The site on this bacterial DUF192 domain-containing protein poses a mixed chemical problem. It is built mostly from loops, which present aromatic and aliphatic side chains alongside backbone groups that need hydrogen-bond partners. A nanobody has to cover the greasy surface without stranding the polar groups. Every structure and every verdict on binding here comes from computation, not experiment.

Target sequence: MSILKNNTLLTQKDTHAQTFYARFKGLLGKNSFTSGEALILTPCKSIHTFFMKFPIDAIFINAQGEILALYPDLKPNRLTKFYCHAKSVIEVPIGTIQKWNLKVGESLCIN

Starting nanobody: QVQLVESGGGLVQPGGSLRLSCAASGFTSSNFVEGWFRQDPGKEREFVAALDVSIGLTAYADSVKGRFTISRDNAKNTLYLQMNNPKPEDTAVYYCARIELLDGSRYGIYELYWGQGTQVTVSS

Predicted starting complex, target first:
């Protein structure tokens, strides 16, 4: 599974957490992300980062893949706002939002 | 119908101790995280501590680590914050929070509930 912006490959590995088991495992026990990794929570409109051991970048998208909100360097022990139109939250290593120059209103394609 | 009620606030001397309680009622979900936040007037609420008793995890803000302890009495459906060795900078309104999680998720939030708050004042 991959994430594309304007047909440009952004990641080569991701974990789509649609199932109960995948959503439960999430980021529990991880000490870091590997470059190119992503965790996709679906359905999801808000997250918390309690108990996390490292910061992440978080990207909120609607069902069409449009970016609704961006949280660069979302630190542990935080809550996000609720985004009523969000379908998914994409969790990626810190710096990914800046590296890929992501902006609210742009669309991502998730294969 | 759901409710969170904080109690146990008040005036405390530096180096003393105080225990805050948060009684939860009307909640039916078993998939949640609970926590304490605090707020100075005109500022955003600041994280203090969180507990997920079902997986045995706690988290603390650096400013309170080693001094404050979060715990829960499941039979009483009550969350506690034990505040040992409080400092003047711990003076704030303390809120308990209940973070109801999406089914099967430890990070996705379904609903967030807050109590009304209880004042803690640490005197000199």

Numbering runs sequentially along each chain, not by an antibody scheme. In the starting model, the binder's V33, F37, F47, A50, D52, L57, A59 and I99 gather around target F50 and F51. CDR3 reaches target F24 and L28 and pairs its backbone with target S46 and H48. All substitutions are in the binder, and each round builds on the current lead, initially this design.

## Round 1: V33F, L102Y, I109L

The V33F, L102Y, I109L variant has lower predicted affinity than the starting design. In CDR1, F33 keeps target F50 and F51 and adds H48. In CDR3, however, Y102 gives up leucine's contact with target C44. L109 still reaches target F82 and picks up K45, but loses isoleucine's backbone hydrogen bond to S46 and its packing against S46, I47 and H48. That lost register is a plausible cost, though the substitutions cannot be separated.

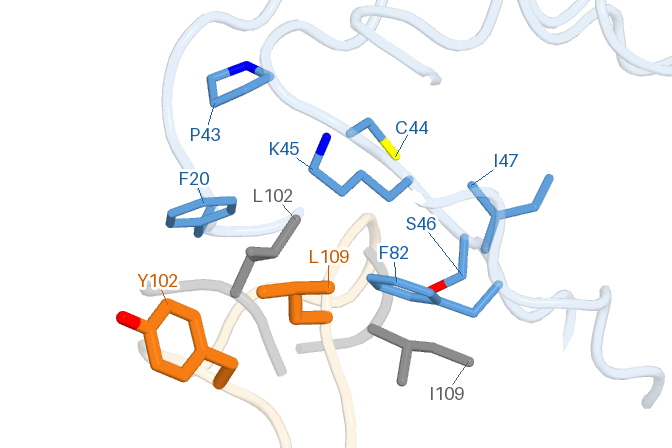
I109L and L102Y near target C44, K45, S46, I47 and F82, with old side chains gray, new ones orange and target residues blue. Throughout, dashed lines are the polar contacts of just the one model drawn; a bond that most other predictions lack is treated as absent in the text.

## Round 2: G108A, I109N

Under G108A and I109N, modelled binding is worse. A108 sets its methyl against target C44, which glycine only grazes. N109 keeps the backbone bond to target S46 and adds hydrogen bonds to the P43 and K45 backbone, but abandons the packing against I47, H48 and F82. The new polar contacts apparently do not repay the lost hydrophobic cover.

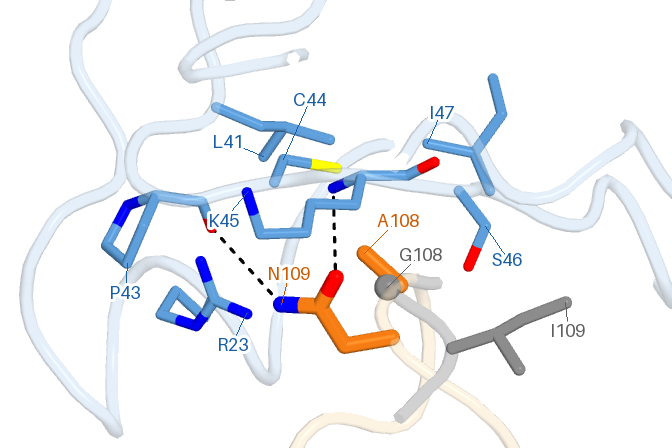
I109N and G108A beside target P43, C44, K45, S46 and I47.

## Round 3: Y107L, G108Y

Basically, Y107L with G108Y pushes predicted binding downward. The original Y107 lies against target G26, L27, L28, H48 and M52 and hydrogen-bonds to the L28 backbone. Leucine retains only the backbone pairing with H48. Y108 finds target R23, L41, P43 and C44, but moving the ring one position along seems not to make up for the surface vacated.

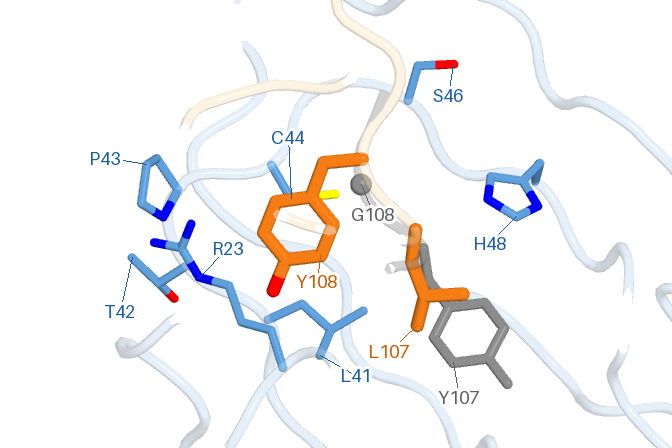
Y107L and G108Y with target R23, L41, P43, C44 and H48.

## Round 4: D52H, G104N, Y110H

The D52H, G104N, Y110H variant is judged equivalent to the current lead in computed binding, so the starting design stays. In CDR2, histidine meets target F51 as aspartate does. N104 trades glycine's backbone bond to target F24 for contact with F20, and position 110 only brushes target F82 either way. These positions look tolerant, although gains and losses could be cancelling.

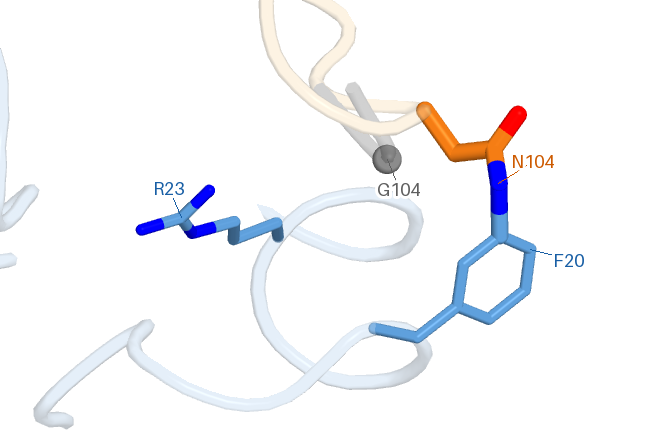
G104N near target F20 and R23.

## Round 5: R106K, Y110S

On this prediction, R106K with Y110S would make binding stronger, and both are carried forward. K106 preserves the contact with target F24 and the backbone hydrogen bond to H48, while letting go of L28. S110 is as peripheral to target F82 as the tyrosine. The contacts do not explain the gain or show which substitution supplies it.

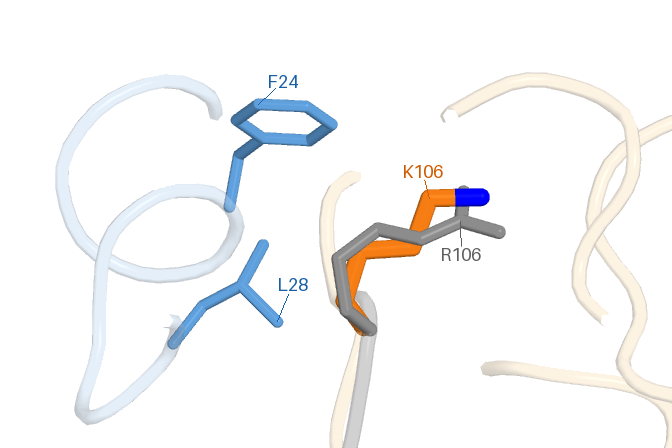
R106K beside target F24 and L28.

## Round 6: A50S, A59P

Swapping in A50S and A59P is expected to leave a much weaker binder. Both CDR2 alanines sit against the target's F50/F51 pair. S50 keeps F50 but loses F51, while P59 touches both rings. A hydroxyl may be poorly accommodated against this aromatic patch, and proline may strain the binder's strand by removing a backbone NH. Either could account for the drop.

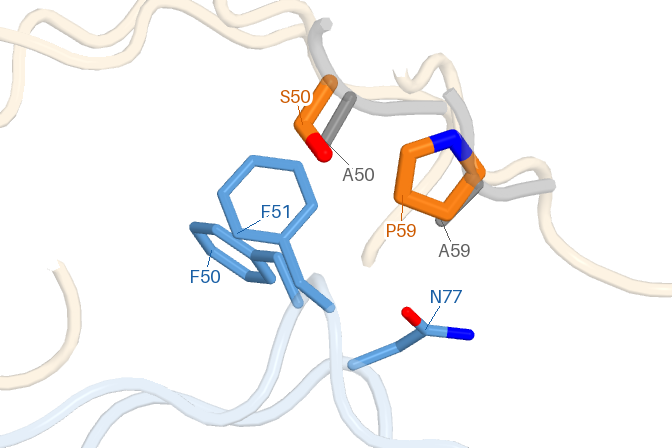
A59P and A50S with target F50, F51 and N77.

## Round 7: L51I, I109Q, L112M

The L51I, I109Q, L112M variant has far lower predicted affinity than the current lead. No reliable placement emerges, so its contacts cannot be read. In the lead, binder L51 only skims target F51, L112 rests on target L79, and I109 covers target S46, I47, H48 and F82. A polar glutamine in that last seat is a reasonable suspect, but remains unproven.

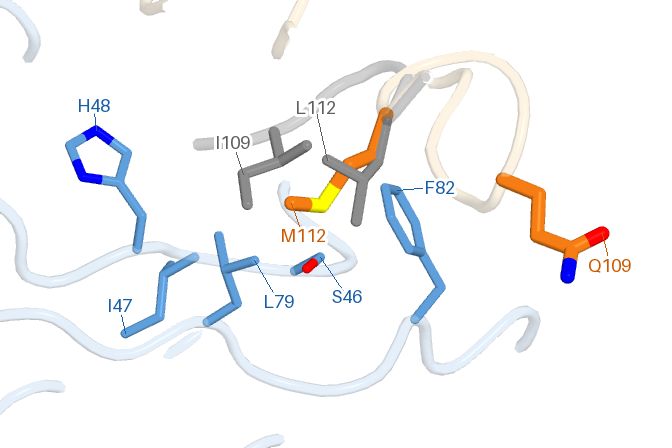
I109Q and L112M, laid onto the earlier design's pose, with target S46, I47, H48, L79 and F82.

## Round 8: I55L, S110P

Under I55L and S110P, computed binding is much worse, and again the binder's position is uncertain. In the lead, I55 of CDR2 contacts target F24 and L28, and leucine's different branching might disturb that fit. S110 hardly meets the target, but proline there could distort the backbone next to I109.

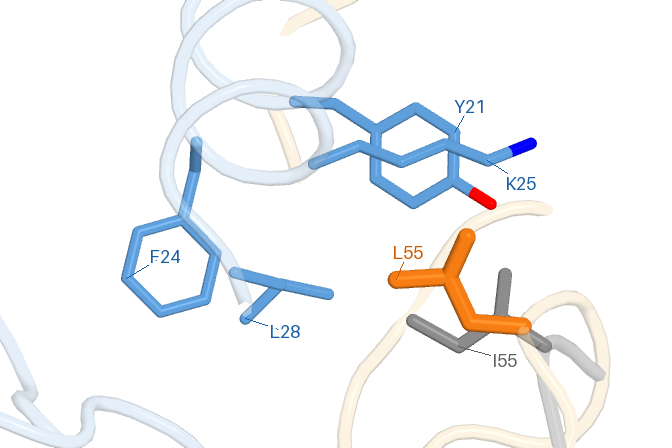
I55L near target Y21, F24, K25 and L28.

## Round 9: D103P, Y107I, G108A

Together, D103P, Y107I and G108A push predicted binding upward, and this variant becomes the current lead. I107 keeps the backbone pairing with target H48. It gives up tyrosine's contacts with G26, L28 and M52 and its hydrogen bonds to the L27 and L28 backbone, settling instead among F24, L27, L41 and I47. That hydrophobic cluster plausibly suits a compact, branched side chain.

A108 touches target C44, and the backbone bond from position 103 moves from target R23 to N31. Binder G104 now pairs with target K30, K106 meets target L27, and V33 gains target F50. Much of the loop's fit changes at once, so no single substitution can take the credit.

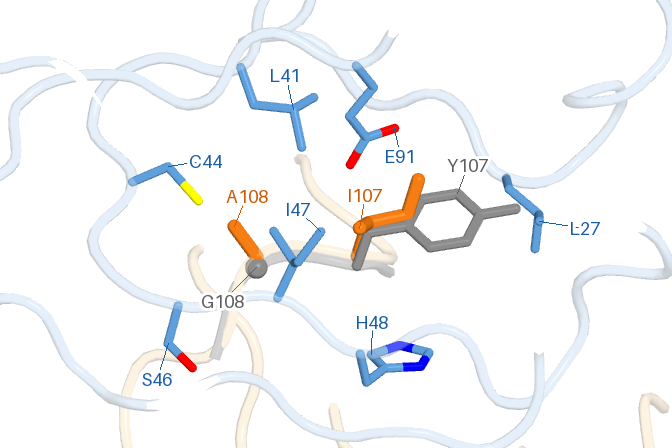
Y107I and G108A with target L27, L41, C44, I47 and H48.

## Round 10: P103Y, I107E

The P103Y, I107E variant is judged equivalent in modelled binding, and the lead stays. Y103 returns the backbone bond to target R23. E107 loses target F24 and I47, but contacts G26, L27 and L41, keeps the H48 pairing and hydrogen-bonds to the L27 backbone. That bond may offset placing a carboxylate near the target's like-charged E91. The binder's G104 and K106 lose their links to target K30 and L27, so those look dispensable.

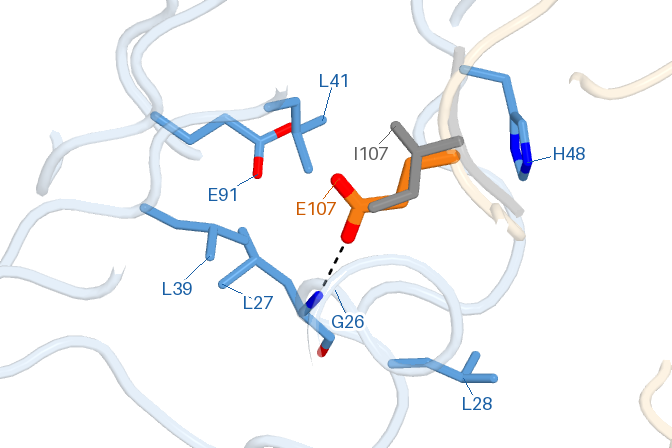
I107E near target G26, L27, L41, H48 and E91.

## Round 11: P103G, I107Y

On this prediction, P103G with I107Y would make binding weaker, and neither is kept. G103 loses the bond to target N31 and holds no lasting contact. Y107 recovers its earlier seat on target G26, L27, L28 and M52, hydrogen bonds included, but leaves F24, L41 and I47. That seat may be less favorable, or glycine may loosen the loop.

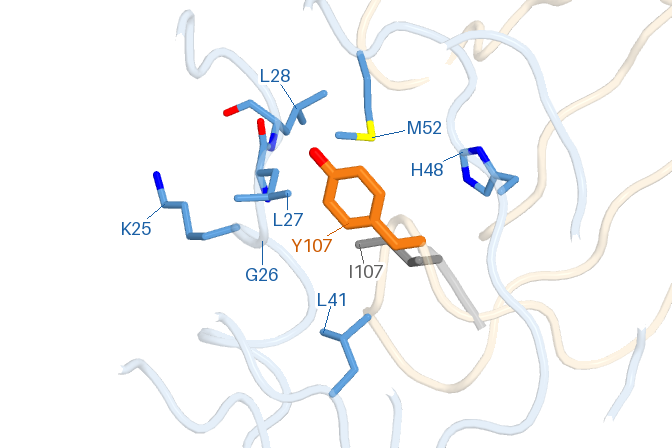
I107Y with target G26, L27, L28, L41, H48 and M52.

## Round 12: D52S, P103S

Swapping in D52S and P103S is expected to leave an equally good binder, so the lead is unchanged. S52 still meets target F51. S103 loses the bond to target N31, while binder I55 gains target L28 and F51, and I107 gains L28. The proline and its hydrogen bond therefore seem replaceable, which shifts suspicion in round 11 toward the tyrosine without clearing the glycine.

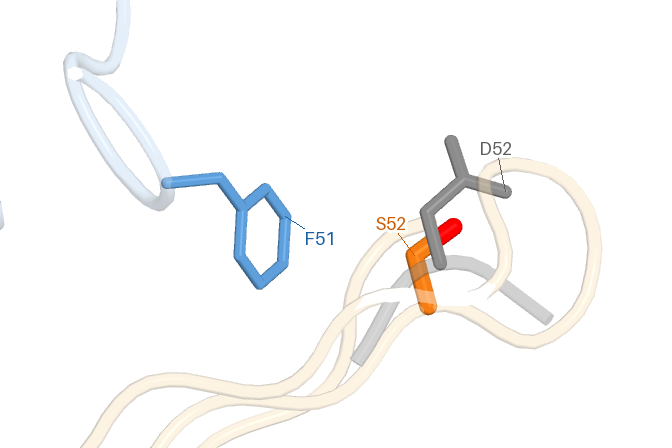
D52S beside target F51.

## Round 13: L57F, L101I, L112K

The L57F, L101I, L112K variant has far lower computed affinity than the current lead. F57 keeps leucine's contact with target F51, and position 101 remains marginal to target H48. K112 actually engages more than leucine, lying against target L79 and hydrogen-bonding to the T80 backbone. Binder I99 loses target F50, but the contacts hardly explain so large a drop. The leucines at 101 and 112 might support CDR3's own shape.

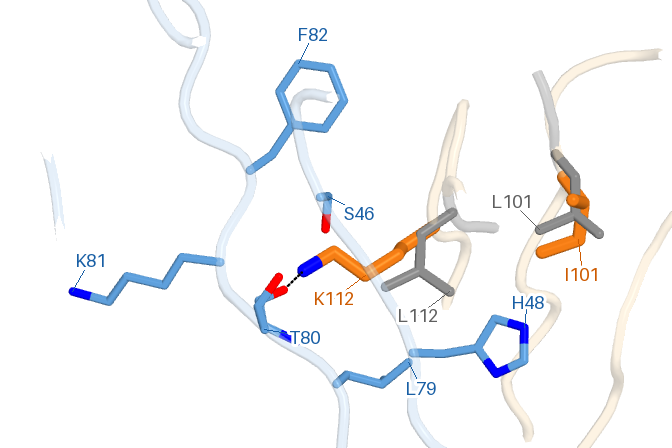
L112K and L101I with target H48, L79, T80 and F82.

## Round 14: L57A, I107Y, E111Y

Under L57A, I107Y and E111Y, predicted binding is worse. The smaller A57 still touches target F51, and position 111 stays at the fringe of target F82. The clearest change is Y107, which again exchanges target F24, L41 and I47 for G26, L28 and M52. This echoes round 11 with different accompanying substitutions.

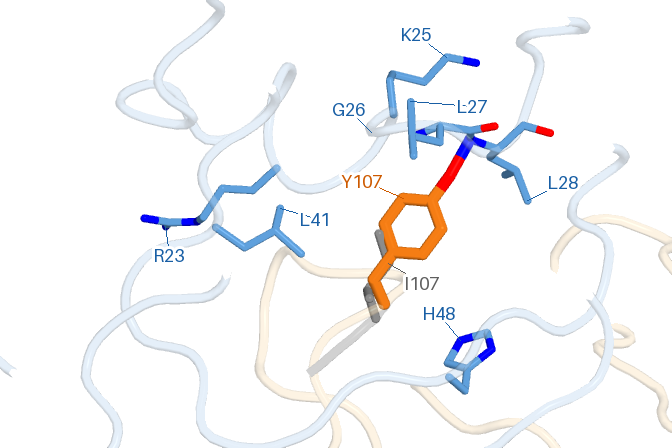
I107Y near target G26, L27, L28, L41 and H48.

## Round 15: D52S, L102R, I107Y

The combination of D52S, L102R and I107Y pushes modelled binding downward. S52 holds target F51, as in round 12, and R102 makes fuller contact with target P43 than leucine does. This time Y107 lies against target L27, L39 and L41, still without F24 or I47. Tyrosine now accompanies a predicted loss in either seat, which suggests a poorer fit than isoleucine, though it is never tested alone.

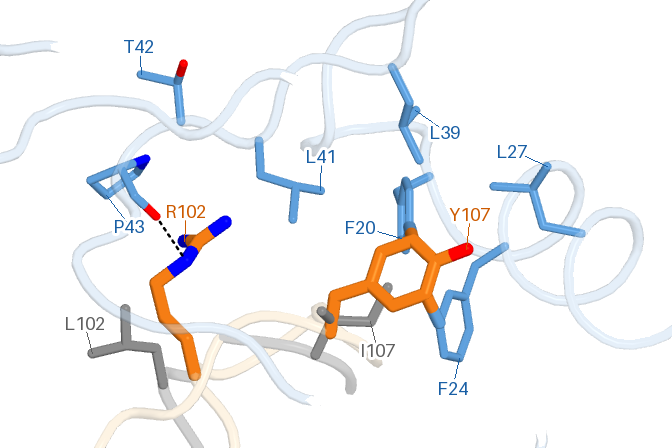
I107Y and L102R with target F24, L27, L39, L41 and P43.

## Round 16: L101R, E111R, L112F

The L101R, E111R, L112F variant is judged far worse in predicted binding. R101 only grazes target H48, R111 drifts from F82, and F112 brushes T80 instead of L79 and F82. The framework's F37 also loses target L79. These modest changes explain little. As in round 13, replacing the leucines may upset CDR3, and the added positive charge could contribute.

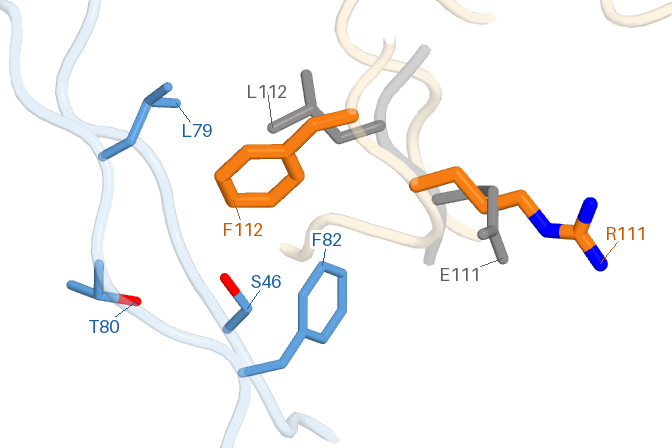
L112F and E111R near target S46, L79, T80 and F82.

## What this target wants

The best design overall comes from round 9 and carries D103P, R106K, Y107I, G108A and Y110S. Its predicted binding is far better than the starting design's, and its modelled interface is moderately confident.

Final nanobody: QVQLVESGGGLVQPGGSLRLSCAASGFTSSNFVEGWFRQDPGKEREFVAALDVSIGLTAYADSVKGRFTISRDNAKNTLYLQMNNPKPEDTAVYYCARIELLPGSKIAISELYWGQGTQVTVSS

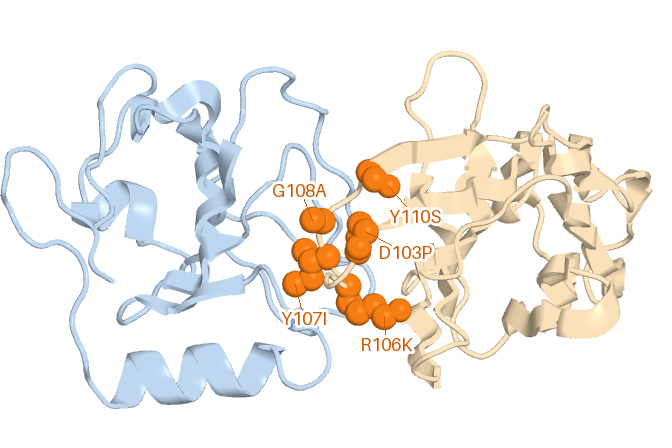
The whole final complex, with the target pale blue, the binder pale orange and side chains that differ from the start as orange spheres.

The predictions favor a largely hydrophobic cradle for target F50 and F51, formed by binder V33, F37, F47, L57 and I99 with small alanines at 50 and 59. They also favor a CDR3 whose backbone bonds to target H48 through positions 106 and 107, and to S46 through 109. Along that stretch, the preferred set is lysine at 106, isoleucine at 107 against target F24, L27, L41 and I47, alanine at 108 against C44, and isoleucine at 109 against I47, H48 and F82. Glutamate at 107 appears tolerable alongside Y103, and positions 52 and 103 accept several side chains.

The predictions argue against restoring tyrosine at 107, replacing I109, or introducing proline at 59 or 110. They also favor keeping L101 and L112 despite their light contacts, since every variant replacing either is predicted to bind far more weakly. Because substitutions always come in groups, these preferences remain inferences about individual positions.